Biochemist: The target is a DUF1330 domain-containing protein from Streptomyces.

Target sequence: MAVTYLMLARLPEGGLDAFDAYEGAVLPLLAEYGGHLERRLRTLDDQVEAHLITFPTSEDLAAYRADPRRSAAAPLLESSGAAVELLAVRDV

Starting minibinder: MTEEELEKARGYVKFIRENPDDPDSRIKVKAFMIIMAKNPKGLSDEEKRLNKAYVILSDRLGMYFF

Modelled complex:
């Protein structure tokens, strides 16, 4: 059964360039694990970004999270100062 | 990884695994991250296994990023 996640990232002042670089490096990797970025939203004030992401299974999410290319990009996310939360969600 | 980086990476993972509550484990998570940033491609099977262990261990410390 497909699994759905909501990612929320709170973005501090000055962090957008590094955050965008991080996302550019890791979002393309989703497809290699059957992942799909269903929606990518940013608040009008640029303070929060939300992703609605699906994977075929939770094991595919785990494999995506363990991809070494994500580990290699992590300093960009750290430099951005973004606070990230990942929530498992369902349709209601 | 260079031979020196690989020896350090092995040590960081071992220390973090054995000492989860030690403040030095958070330092070693960041040091491992720097090694991975220098080595984005061409990882051996051992290096990939070390990275997988690192991901699990840093997640347990509340330091892993989505």

Structural biologist: Every structure and every effect on binding here is a computed prediction, not a measurement.

Biochemist: What does the binder edit D59W do?

Structural biologist: D59, on helix 3, forms a salt bridge with target R65. The edit is predicted to be damaging, so the start remains the running best. The variant cannot be placed reliably on the target, but losing the charge pair is a plausible cause.

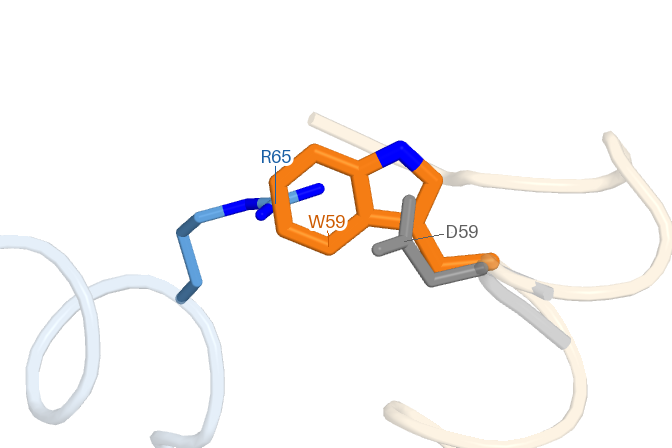
D59W near target R65, with the variant laid onto the earlier pose, the old side chain gray, the new one orange and the target residue blue. Dashes in these pictures mark polar contacts in a single prediction; a bond that most other predictions lack is treated as absent in the text.

Biochemist: What about P40F?

Structural biologist: P40 sits in a binder loop and only grazes target R69 and A72. Predicted affinity is lower, and proline stays. The bound arrangement is too uncertain to read contacts from; perhaps the loop needs proline's rigidity or has no room for a phenyl ring.

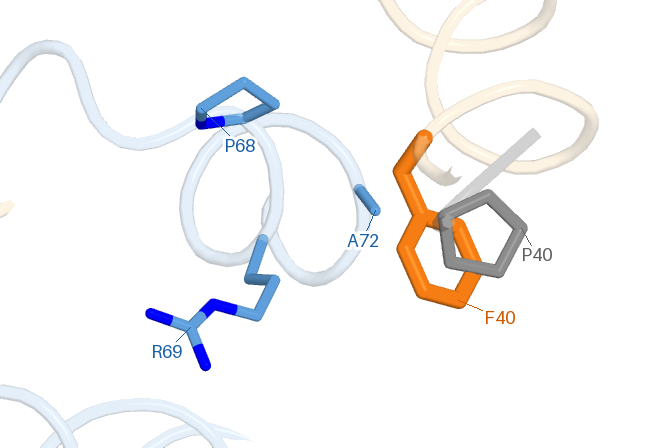
P40F with target P68, R69 and A72.

Biochemist: And M36L together with Y64I?

Structural biologist: M36, on binder helix 2, rests against target P68 and S71. Y64, in the binder's C-terminal loop, lies along target R65 and hydrogen-bonds to its backbone. The pair is predicted to be neutral and is not kept. L36 holds S71 but loses P68, while I64 meets target V84. Binder A37 also shifts from target P75 to A72. Both edits could be silent, or they could cancel.

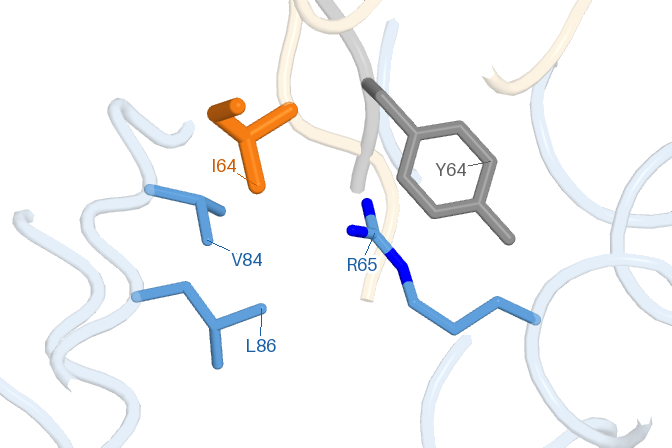
Y64I with target R65, V84 and L86, the old binder laid onto the new pose.

Biochemist: How does Y64I fare alone?

Structural biologist: It again removes the tyrosine that contacts target R65. The modelled interface improves, and this design becomes the running best. I64 settles against V84 on a target strand, where a nonpolar fit seems worth more than the hydrogen bond. That suggests M36L offsets the gain in the paired design.

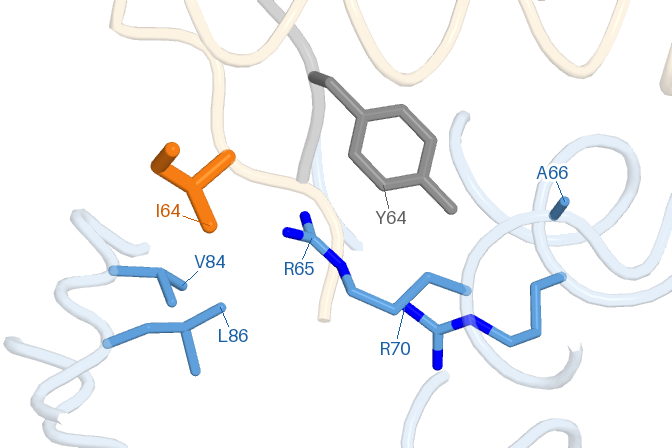
Y64I with target R65, A66, R70, V84 and L86.

Biochemist: What happens with I64W?

Structural biologist: This replaces the isoleucine on target V84 and is predicted to be harmful, so I64 stays. The tryptophan leaves V84 and merely brushes target R65 and R70. Binder F66 gains a backbone hydrogen bond to R70, apparently without compensating. Like tyrosine, this large ring seems poorly shaped for the strand surface.

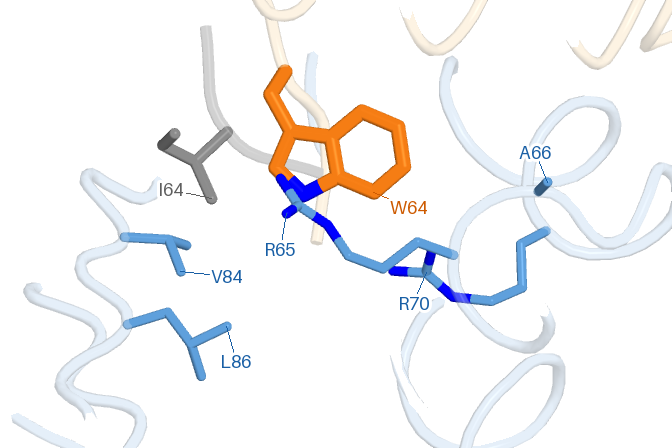
I64W with target R65, A66, R70, V84 and L86.

Biochemist: And M36V?

Structural biologist: The methionine spans target P68 and S71. With valine the modelled interface deteriorates, and the edit is dropped. V36 touches S71 and A72 but not P68, and binder A37 and P40 also meet target A72. Valine's short reach may matter, as may its beta branching, which helices tend to disfavor.

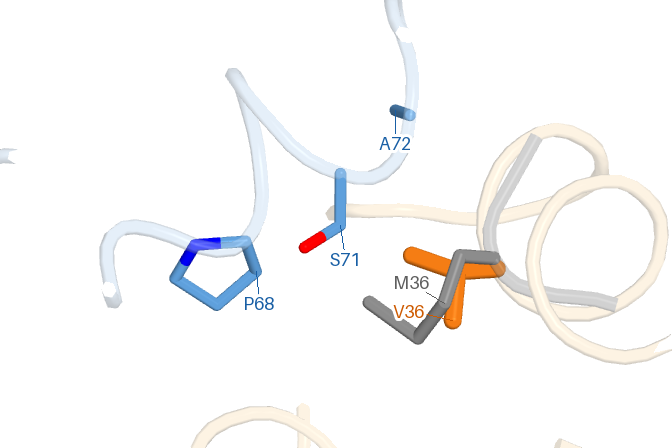
M36V with target P68, S71 and A72.

Biochemist: What do I34Q and A37K do together?

Structural biologist: Both lie on binder helix 2, where I34 skims target P75 and A37 sits against it. The pair is predicted to be beneficial, and both edits enter the running best. Q34 and K37 make much the same contacts as their predecessors, so those don't explain the gain. Polar side chains may suit a partly exposed edge, but neither edit can take the credit alone.

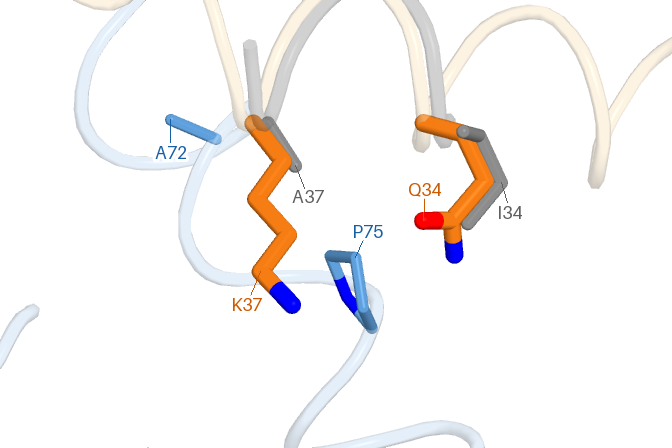
A37K and I34Q with target A72 and P75.

Biochemist: How about Y54F?

Structural biologist: Y54, on binder helix 3, has only glancing contact with target S71. Predicted affinity is higher, so F54 is carried forward. Its own contact stays marginal, but the backbone of binder F65 gains a hydrogen bond to target R65. Removing the hydroxyl may act indirectly, by changing how the binder sits.

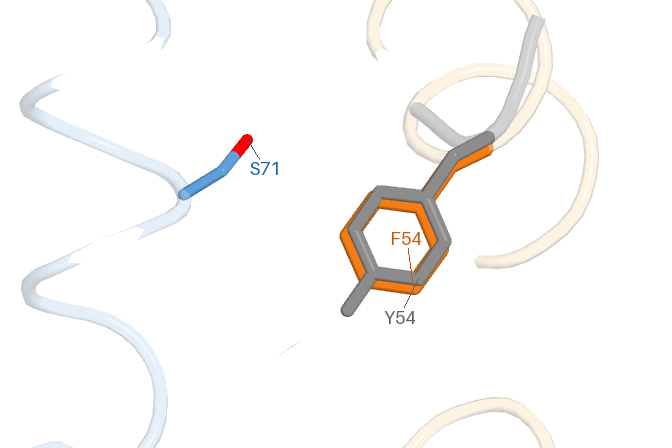
Y54F with target S71.

Biochemist: What is the effect of F65R?

Structural biologist: Binder F65, in the C-terminal loop, lays its ring on target A74 and L77 while its backbone hydrogen-bonds to target R65 and R70. The edit is predicted to be severely deleterious and is set aside. Those contacts vanish, the new arginine lies close to the target's own R65, and binder I64 loses target V84. Charge repulsion and lost nonpolar packing probably dislodge the loop.

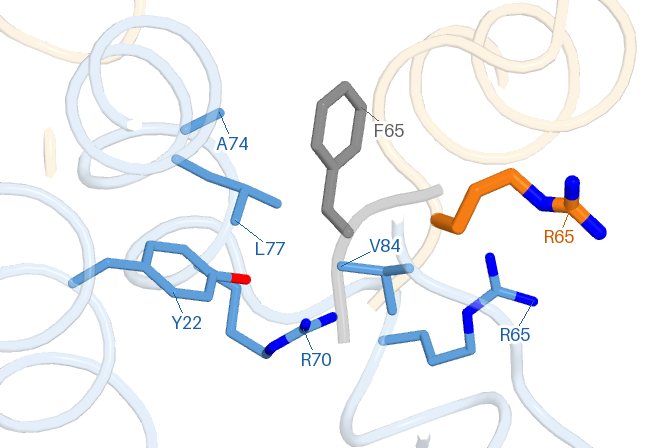
F65R with target Y22, R65, R70, A74, L77 and V84.

Biochemist: And V29A with M36L?

Structural biologist: V29, on binder helix 2, makes no consistent contact with the target, while M36 covers target P68 and S71. The modelled interface deteriorates, and neither edit is kept. A29 is likewise out of contact, and L36 touches target P68, S71 and A72, so the contacts offer no clear cause. The result fits the earlier hint against leucine, though V29A could also weaken the binder's own packing.

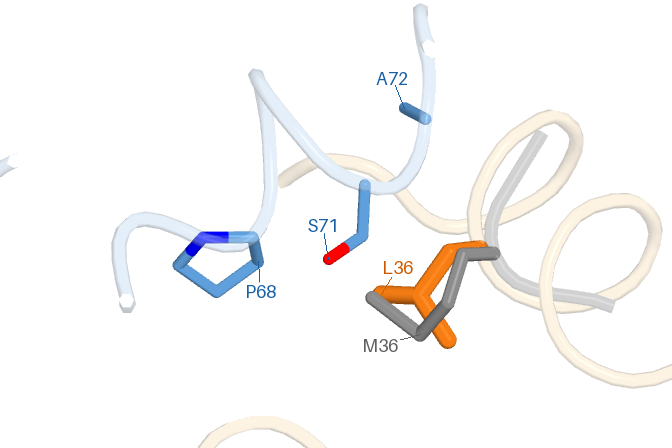
M36L with target P68, S71 and A72.

Biochemist: What about K37I?

Structural biologist: Binder K37 leans on target P75. Predicted affinity is far lower with isoleucine, so lysine stays. I37 still meets P75, leaving the drop unexplained by contacts. A bulky beta-branched residue may fit this helical site less well than a flexible one.

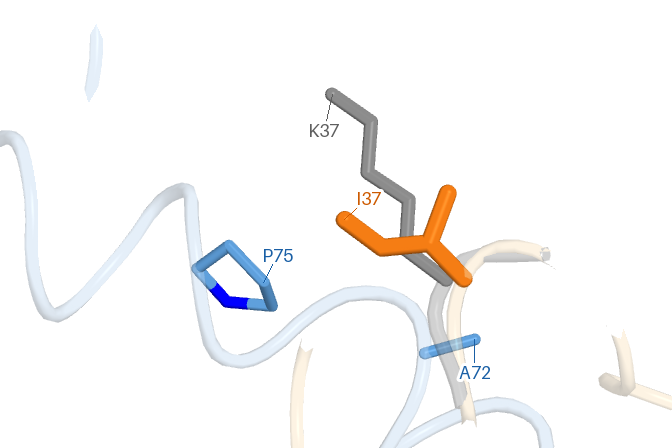
K37I with target A72 and P75.

Biochemist: How does I64V compare?

Structural biologist: In the running best, I64 reaches both V84 and L86 of the target. Valine is predicted to be tolerated, with no clear gain, so I64 remains. V64 retains V84 and gives up L86, suggesting that an aliphatic contact with V84 is the important part.

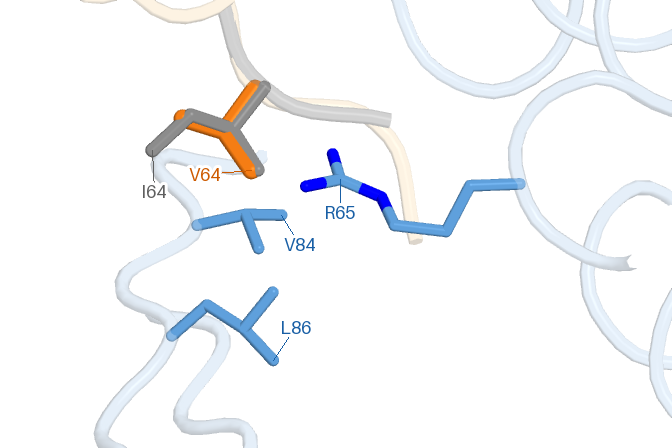
I64V with target R65, V84 and L86.

Biochemist: And D59N?

Structural biologist: This alters the binder aspartate paired with target R65. The modelled interface deteriorates sharply, and D59 is retained. Asparagine hardly engages R65. Since it is almost the same size as aspartate but uncharged, the negative charge is probably what counts.

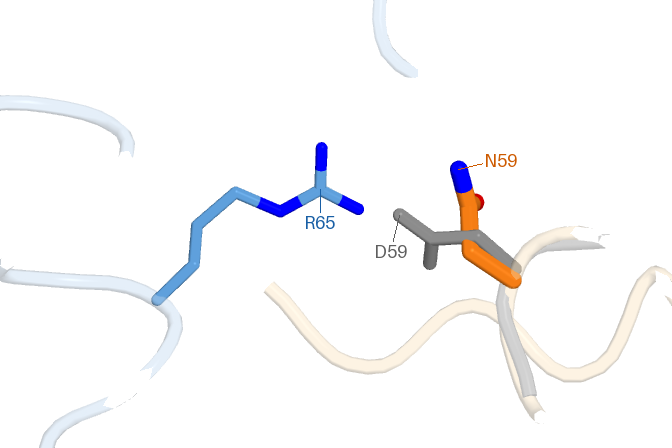
D59N with target R65.

Biochemist: What happens with M36P and F65Q?

Structural biologist: M36 contacts target P68 and S71; F65 covers target A74 and L77 and bonds through its backbone to R65 and R70. The pair is predicted to be very damaging and is not adopted. Q65 preserves those partners, but P36 loses steady contact. Binder K37 moves from target P75 to P68 and A72, and binder N51 loses its hydrogen bonds to target A66 and S71. Proline probably distorts helix 2, although a polar glutamine on a nonpolar patch may share the blame.

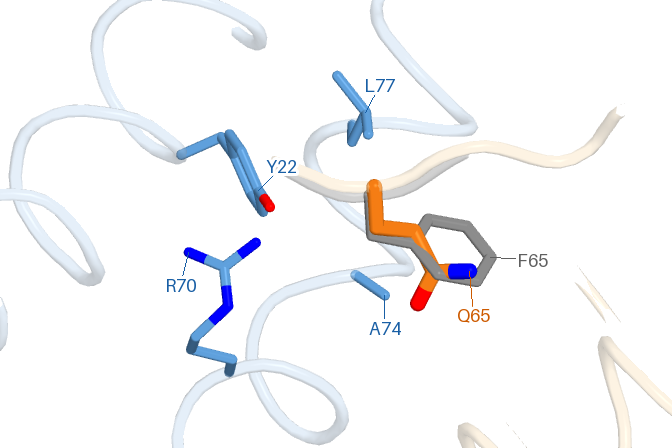
F65Q with target Y22, R70, A74 and L77.

Biochemist: How about Q34G with K37M?

Structural biologist: Binder Q34 grazes target P75, and K37 rests on it. Together the edits are predicted to be harmless but bring no advantage, so the running best stands. G34 has no lasting contact, while M37 keeps P75. Unless the edits offset each other, a long, unbranched side chain seems more important at 37 than a positive charge.

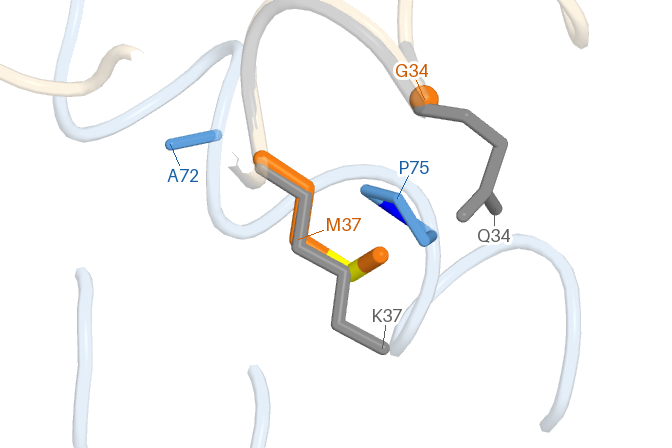
K37M and Q34G with target A72 and P75.

Biochemist: What does D59W do in the current running best?

Structural biologist: D59 still forms its salt bridge with target R65. Predicted affinity is again lower, and aspartate stays. Here W59 lies against target R65 and L86, while binder F65 loses its backbone hydrogen bond to R65. The ring's packing may partly make up for the missing charge, which would explain why it costs less than asparagine.

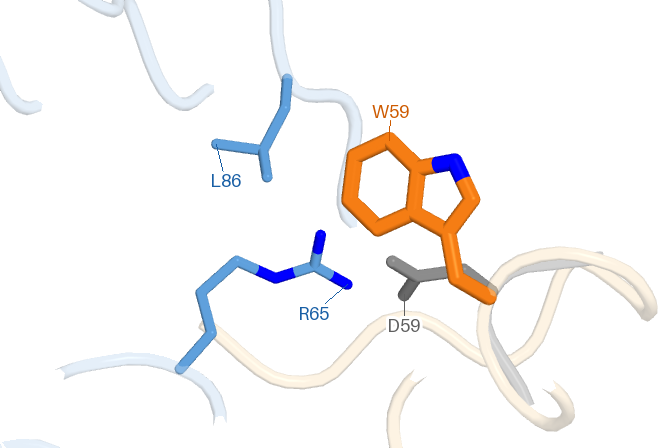
D59W with target R65 and L86.

Biochemist: Which design is best overall?

Structural biologist: The one carrying I34Q, A37K, Y54F and Y64I. Its predicted affinity is far higher than the start's, and its interface is modelled with confidence.

Its sequence is: MTEEELEKARGYVKFIRENPDDPDSRIKVKAFMQIMKKNPKGLSDEEKRLNKAFVILSDRLGMIFF

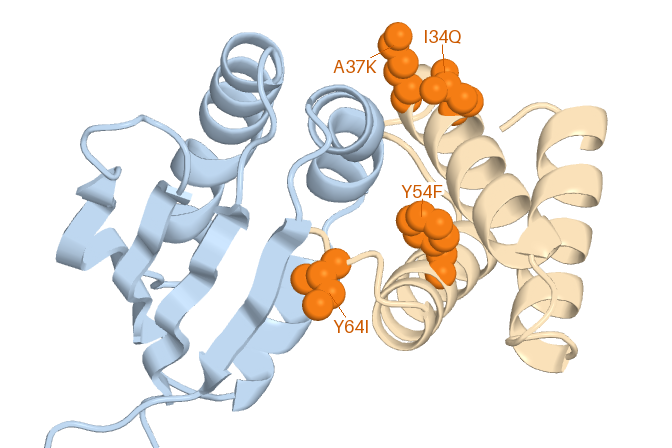
The whole final complex, with the target pale blue, the binder pale orange and the side chains changed by I34Q, A37K, Y54F and Y64I as orange spheres.

Biochemist: So what does this target want from a binder?

Structural biologist: The predictions favor a nonpolar C-terminal loop: isoleucine or valine at 64 against target V84, and phenylalanine at 65 over target A74 and L77, with its backbone bonded to R65 and R70. Binder F66, which is never varied, nestles among target M7, I53, L61, R65 and L86 and makes a backbone hydrogen bond to Y22.

On helix 3, they favor a negative charge at 59 facing target R65, and phenylalanine over tyrosine at 54. On helix 2, they favor methionine at 36 across target P68 and S71, and a long, flexible side chain at 37 on target P75, with lysine there accompanied by glutamine at 34. Other modelled contacts are untested by edits, including binder K30's salt bridge to target E78, binder M33 against target A74, P75 and E78, and binder N51's hydrogen bonds to target A66 and S71.

In the binder, the predictions argue against removing the charge at 59, putting large aromatics at 64 or arginine at 65, swapping P40 for phenylalanine, and placing branched residues at 36 or 37 or, probably, proline at 36.